# Nanobody mutations against a shikimate kinase

The target is shikimate kinase from Schaalia: MLTEDSSAVLPQPARSVILIGASATGKTSVGRDLAAQLLVDFLDLDDLVEEALGASMDALVIDDHPELVPTQERLACELLRQERLSADGGAVIALSPSVSIMPTVLGAVREARENGHLVVELYASMSEIARRTGLNAPRAVALGAPRAILARLMEQMRQIHGDVAQVSVDTVGRSTDIISQEVRNSL

The starting nanobody, numbered sequentially along its chain, is: QVQLVESGGGLVQAGASLRLSCAASGSTSDFPGSIMGWYRQAPGKQRELVAAISIGFDITNYADSVKGRFTISRDRAKNMVYLQMNSLKPEDTAVYYCNFFLFYDTIGKESWGQGTQVTVSS

Here is the predicted structure of the unmutated complex.
Amino acid sequence: MLTEDSSAVLPQPARSVILIGASATGKTSVGRDLAAQLLVDFLDLDDLVEEALGASMDALVIDDHPELVPTQERLACELLRQERLSADGGAVIALSPSVSIMPTVLGAVREARENGHLVVELYASMSEIARRTGLNAPRAVALGAPRAILARLMEQMRQIHGDVAQVSVDTVGRSTDIISQEVRNSL
Amino acid sequence: QVQLVESGGGLVQAGASLRLSCAASGSTSDFPGSIMGWYRQAPGKQRELVAAISIGFDITNYADSVKGRFTISRDRAKNMVYLQMNSLKPEDTAVYYCNFFLFYDTIGKESWGQGTQVTVSS
């Protein structure tokens, strides 16, 4: 039998970083920068979905592609499998906001947290997100009602993200490198 | 593309009730955080919100003119949104449109039904 000490000296499991949070909070840019600093892969769920379905996310959403939602759920769960998250080196993974609150995916994020991986929420004020996403566009403003429900919806989504995250980072007025450093300091 | 089909409109007398239905179809019609709603447009007036409901959270919003009389609800299994309209008034006469607002990260897109006429006579 190999000695117990030889088995106990195995390298510590890799620790992955899972970025969640509202649209336009910089998950992609922060994620790429952080992954470069940590010398690990950056995996963006939307990029993987686009690759799997052979079309841009804009096209998939606008055209209502029948495999979009099943593919999002499947790939998100695959990215979050413990064997993948613990693989040598780890990874930085960015999840889209709507997918990260699907019950199956949210459960996988919680499991990843329980297994020692870092779940980080990037957030911004709702007025800043509305500005960045164009929700203040004349059409949306002229109708009025989606804005009021969107505000309450975004608040609830932020509650869900904040409850599962170990660290929440305000992105307003801060550069990518400063945000990345704050995330790295939490490892 | 999300498709919306309204039904349930008609001619009724003041004080009556109607129930409008909107069937949504398409893979993105059930995205969490999207919004479905009812808007109405009377002749010569701008289209206005009547009621809206979020997908997945059941957060509702109503125009002041319909609070207490109209109720929006959703049947997730059938992917239907309903507008129960009670105590109808002649002022409620309009074409009623179902709306779906898709909010997916940085993408926002609306889909509209073709509308259903509601006429309330005195």

All structures and binding outcomes here are computed, not measured.

## 1. I35E and Y104W

What happens if the binder takes I35E in CDR1 and Y104W in CDR3?

Result: Predicted affinity falls, and the starting design remains the baseline. Originally, Ile35 rests on the target's Ile149 and Leu150, while Tyr104 hydrogen-bonds to its Asp46, Gln72 and Ser96. The mutant cannot be placed reliably, so its contacts are unknown. A charge against hydrophobic residues or an oversized ring could each be responsible.

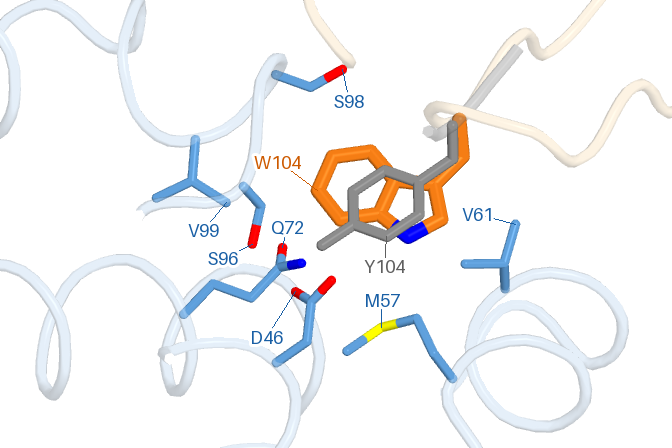
Y104W near target Asp46, Gln72 and Ser96, with the old side chain gray, the new one orange and target residues blue. Dashes in these pictures mark polar contacts in a single prediction; the text counts only contacts that most of the models share.

## 2. Y104A

How much does it matter if Y104A alone removes that ring?

Result: Predicted affinity is about unchanged, and the baseline stays. Ala104 loses all of the tyrosine's hydrogen bonds and touches only target Val61. The neighbouring binder Asp105 gains hydrogen bonds to target Ser98, which may compensate.

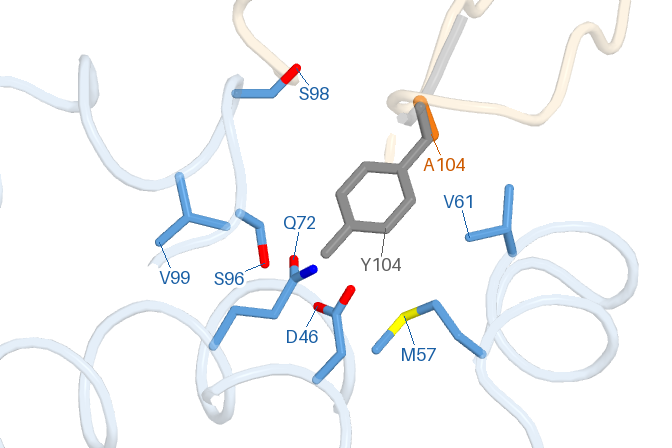
Y104A beside target Asp46, Val61, Gln72 and Ser96.

## 3. F31L and D105E

Do two conservative mutations, F31L in CDR1 and D105E in CDR3, make a difference?

Result: This is a better predicted binder and becomes the baseline. Leu31 contacts target Val69, as the phenylalanine did. The longer Glu105 keeps the backbone hydrogen bond to target Ser23 and now also packs against it, though it remains near the like-charged Asp46. Binder Val2 and Pro32 gain backbone hydrogen bonds to target Asp64 and Ser98, respectively. Neither mutation can be credited alone.

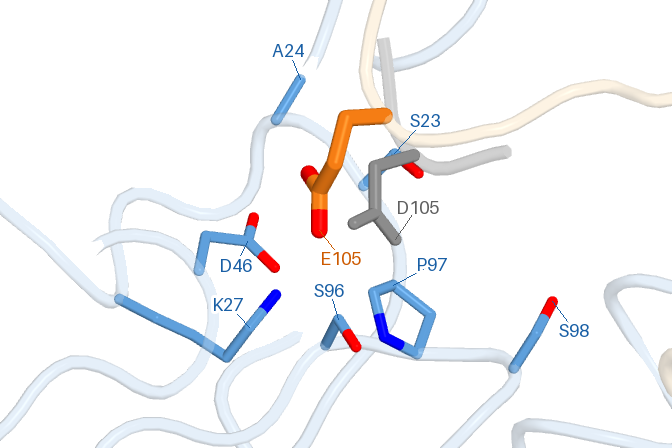
D105E near target Ser23, Lys27, Asp46 and Pro97.

## 4. L31Y and Y104P

What if L31Y adds a tyrosine to CDR1 while Y104P takes one from CDR3?

Result: The design scores level with the baseline and is not kept. Pro104 gives up the hydrogen bonds to target Asp46, Gln72 and Ser96 and lies against Pro97. Tyr31 retains target Val69, reaches Ser98 and Met102, and takes over hydrogen bonding to Gln72. The gains and losses may cancel.

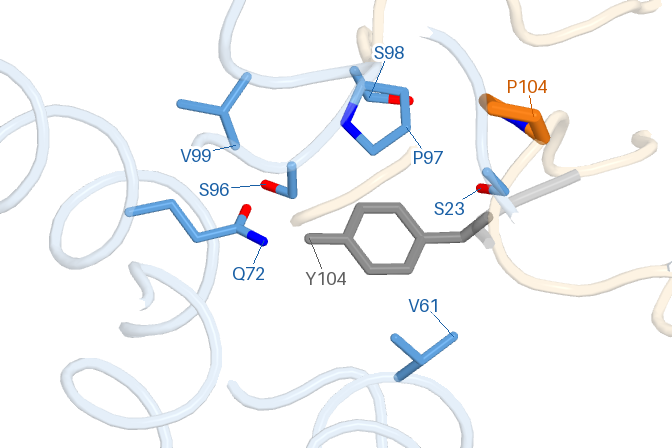
Y104P near target Gln72, Ser96 and Pro97.

## 5. G56A, F101W and K109A

How does G56A in CDR2 fare alongside F101W and K109A in CDR3?

Result: Predicted affinity rises, and all three mutations enter the baseline. Position 56 has no lasting target contact either way. Trp101 keeps target Ala145 but loses Leu150, which binder Phe103 picks up. Ala109 only grazes target Val61 and Ile62, where the lysine lay. These contacts do not readily explain the gain.

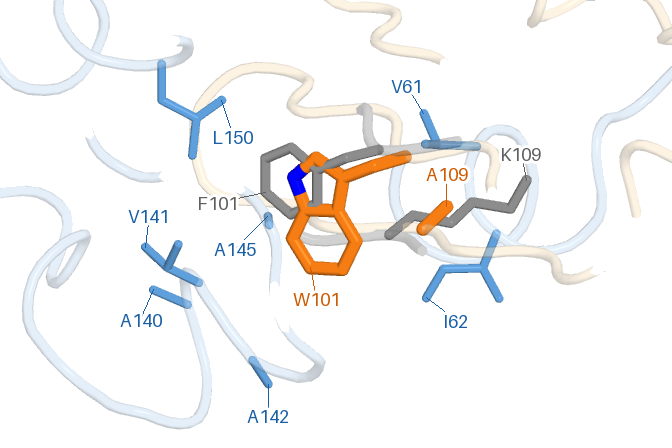
F101W and K109A with target Val61, Ile62, Ala145 and Leu150.

## 6. T28H, N61Y and E105Y

What comes of a new ring in each CDR, through T28H, N61Y and E105Y?

Result: The design is expected to be a much weaker binder, so the baseline holds. His28 preserves the threonine's hydrogen bonds to target Asp64, and Tyr61 contacts Ala148 instead of Ile149. Tyr105 leaves target Ser23 and Pro97, replacing the charge repulsion with Asp46 by a hydrogen bond. That looks favorable, but binder Gln1, Val2 and Ser27 lose contacts with target Asp63, Asp64 and Val69, which may outweigh it.

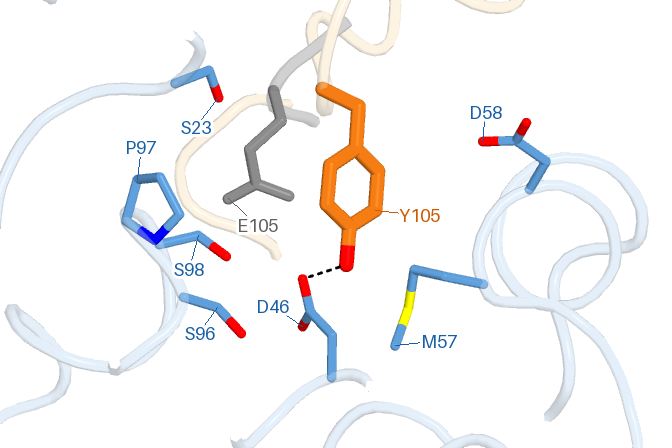
E105Y among target Ser23, Asp46, Met57 and Pro97.

## 7. I35T and Y104F

Does it matter if I35T adds a hydroxyl to CDR1 and Y104F removes one from CDR3?

Result: The pair scores far below the baseline and is dropped. Thr35 loses target Leu150 and scarcely reaches Ile149. Phe104 still lies on target Met57 and Val61 but cannot hydrogen-bond to Asp46, Gln72 or Ser96. Since alanine was tolerated at 104, those missing bonds alone are an unlikely cause. A nonpolar ring beside polar groups may be costly, as may the lost packing at 35.

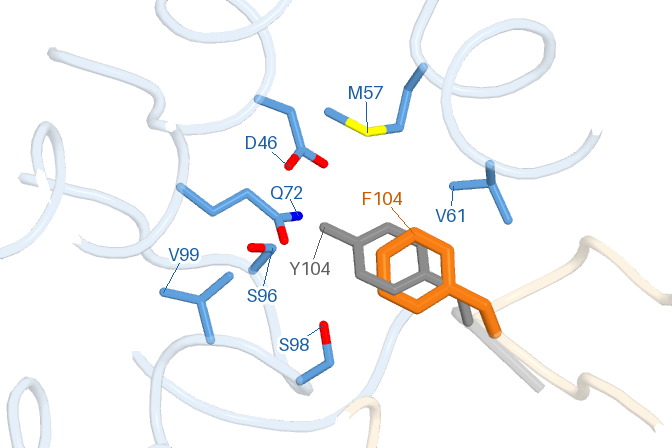
Y104F beside target Asp46, Met57, Gln72 and Ser96.

## 8. S27Y and I107H

What do S27Y in CDR1 and I107H in CDR3 do?

Result: Predicted affinity falls sharply, leaving the baseline in place. Ser27 hydrogen-bonds to target Asp64 and Val69 and touches Pro66, whereas Tyr27 merely leans on Asp64. Ile107 covers target Met57, Asp58, Val61 and Ile62, but the more polar His107 leaves that patch and just brushes Thr133. The binder shifts position, suggesting that at least one ring fits poorly.

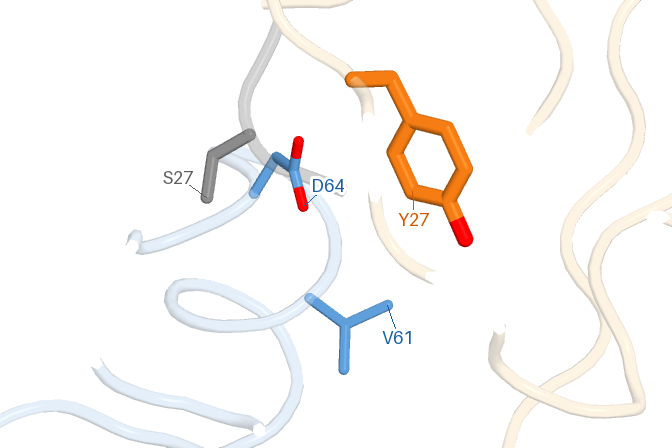
S27Y near target Val61 and Asp64, with the old binder laid onto the new pose.

## 9. F103I and A109K

Within CDR3, what follows when F103I accompanies A109K, which restores the original lysine?

Result: This is a poorer predicted binder, and neither mutation is kept. Ile103 holds target Leu135 and Leu150 but loses the phenylalanine's contact with Met154. Lys109 gains packing and a hydrogen bond to the backbone of target Ile62. A less well filled hydrophobic site at 103 is a plausible cause, though it is not isolated.

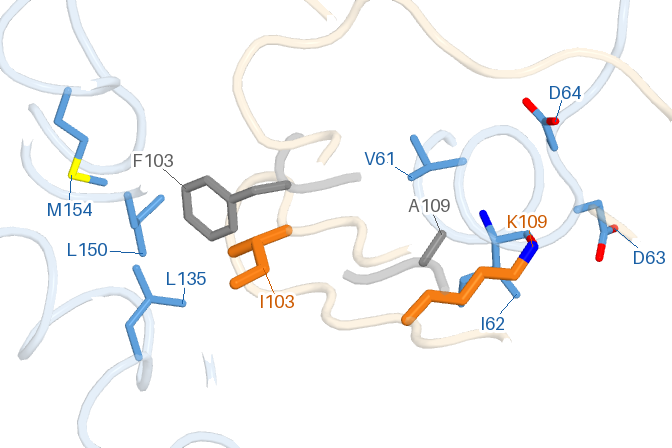
F103I and A109K with target Ile62, Leu135, Leu150 and Met154.

## 10. S27G, I59T and L102Y

How does the binder respond to S27G in CDR1, I59T in CDR2 and L102Y in CDR3?

Result: Together they are expected to hurt, so the baseline stands. Gly27 keeps the backbone hydrogen bond to target Asp64 but loses Pro66 and Val69. Thr59 stays on target Arg152 and adds a hydrogen bond to Gln156, while Tyr102 meets Val61 as the leucine did. The evident loss is at 27, where glycine may also loosen the loop.

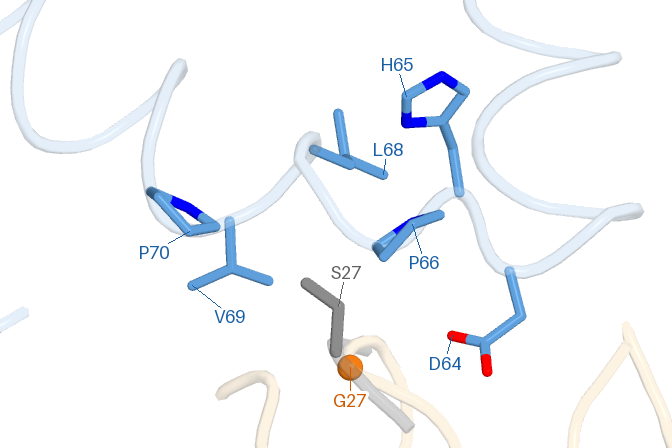
S27G near target Asp64, Pro66 and Val69.

## 11. G108I

What does G108I, alone in CDR3, change?

Result: The mutant is expected to be a stronger binder and becomes the baseline. Gly108 hardly reaches target Ile62, whereas Ile108 settles against Leu135, probably burying more hydrophobic surface. Binder Pro32 also gains target Pro97 and Met157, and binder Ile35 gains Pro146, although binder Gln1 and Ser27 lose hydrogen bonds. The gain belongs to this one mutation.

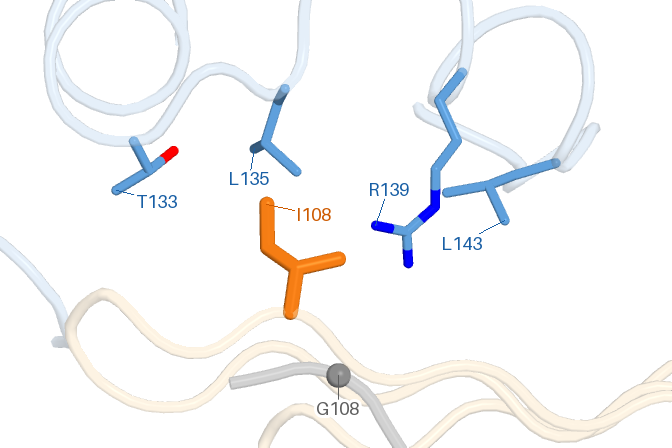
G108I near target Thr133, Leu135 and Leu143.

## 12. A56V, F103Y and E110L

Where does A56V in CDR2 lead, combined with F103Y and E110L in CDR3?

Result: Predicted affinity hardly moves, and the baseline is retained. Val56 loses the alanine's faint touch on target Ile101, and Leu110 contacts Leu143 as the glutamate did. Tyr103 loses target Ser23 and Ile129 but keeps Thr133, Leu135, Leu150 and Met154, suggesting that either aromatic ring can serve here.

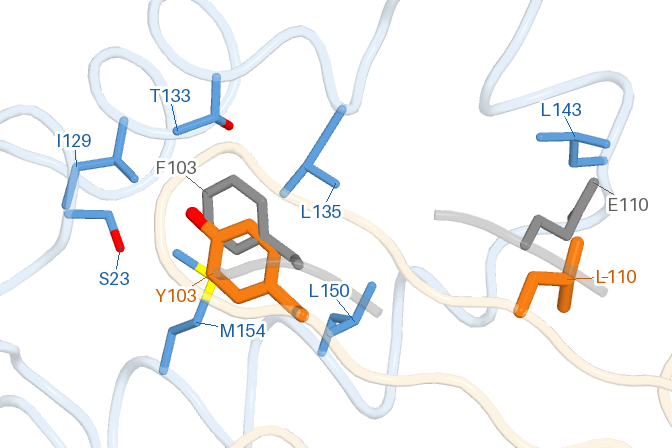
F103Y and E110L with target Leu135, Leu143, Leu150 and Met154.

## 13. L31E, I35A and N61S

What about L31E and I35A in CDR1, with N61S in CDR2?

Result: The design is a far poorer predicted binder and is set aside. Glu31 trades packing on target Val61, Leu68 and Val69 for a hydrogen bond to Ser98. Ala35 loses target Pro146 and Leu153 and barely reaches Ile149, which Ser61 contacts as the asparagine did. Stripping two hydrophobic patches probably costs more than the new hydrogen bonds return.

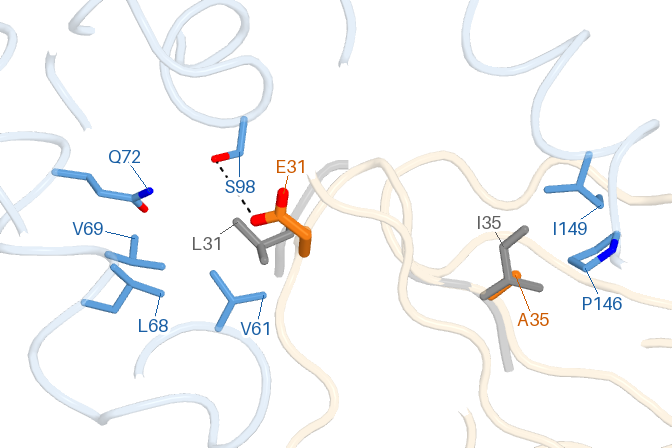
L31E and I35A with target Leu68, Val69, Ser98, Pro146 and Ile149.

## 14. P32V and D58G

What is the effect of P32V in CDR1 with D58G in CDR2?

Result: The pair scores above the baseline and replaces it. Val32 keeps the proline's contacts with target Pro97, Ser98, Ile101 and Met157 and adds a backbone hydrogen bond to Ser98. Valine has a backbone NH, which proline lacks, and this may help. Binder position 58 has no stable target contact before or after, but glycine could act through loop shape, so the credit is uncertain.

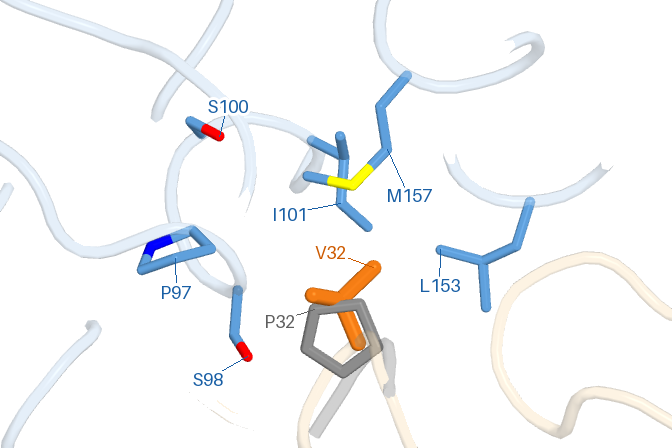
P32V among target Pro97, Ser98, Ile101 and Met157.

## 15. G26Q and Y104F

How does Y104F in CDR3 fare when its partner is G26Q in CDR1?

Result: Predicted affinity falls steeply, and the baseline stays. Gln26 loses the glycine's backbone hydrogen bond to target Asp64 and only skims Ile62, while binder Val2 and Ser25 also let go of Asp64. Phe104 touches target Met57 and Val61 but lacks the tyrosine's hydrogen bonds to Asp46 and Gln72. This echoes step 7, though again either mutation could be responsible.

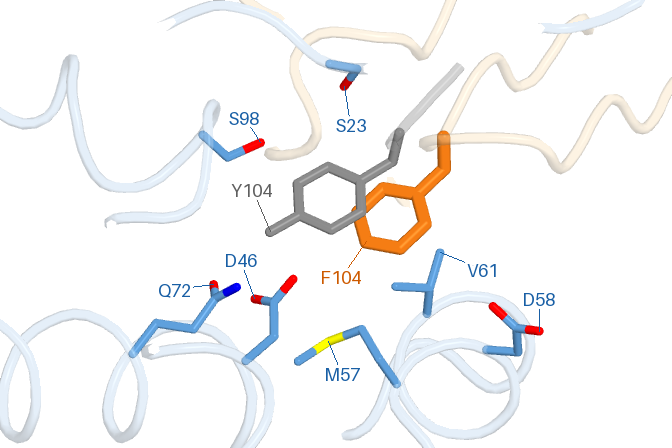
Y104F beside target Asp46, Met57, Val61 and Gln72.

## The best design

The step 14 design is the best, a far stronger predicted binder than the start, with a confidently modelled interface. It carries F31L, P32V, G56A, D58G, F101W, D105E, G108I and K109A.

Its sequence is: QVQLVESGGGLVQAGASLRLSCAASGSTSDLVGSIMGWYRQAPGKQRELVAAISIAFGITNYADSVKGRFTISRDRAKNMVYLQMNSLKPEDTAVYYCNFWLFYETIIAESWGQGTQVTVSS

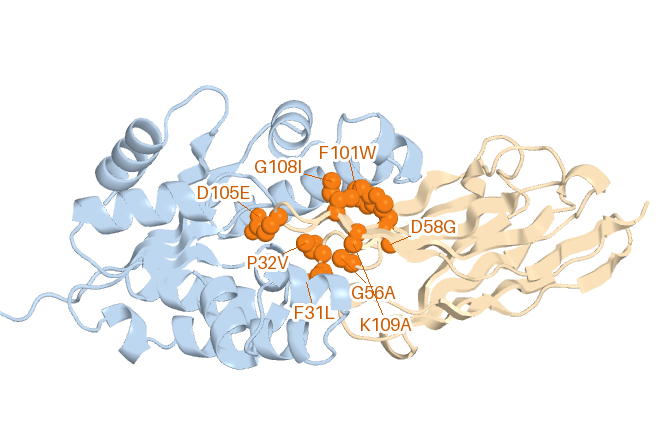
The final complex, with the target pale blue, the binder pale orange and side chains that differ from the start as orange spheres.

## What this target wants

The predictions favor hydrophobic coverage of the target's Leu135 and its Pro146 to Ile160 stretch. The binder supplies this through Ile35, Phe57, Trp101, an aromatic ring at 103 and Ile108, the only gain traced to a single mutation. Binder Leu31 and Ile107 cover the patch around target Val61, and Val32 combines packing with a backbone hydrogen bond to Ser98.

Among the polar contacts, they favor keeping binder Gly26, Ser27 and Thr28, which hydrogen-bond to target Asp64. Binder Glu105 packs on target Ser23 and, in the final model, forms a salt bridge with Lys27. Binder position 104 accepts tyrosine, alanine or proline, while every design with phenylalanine or tryptophan there scores lower.

The predictions also argue against small or polar residues at binder position 35, glutamate at 31, histidine at 107 and replacing Ser27. These warnings all come from combined mutations, so their individual costs remain uncertain.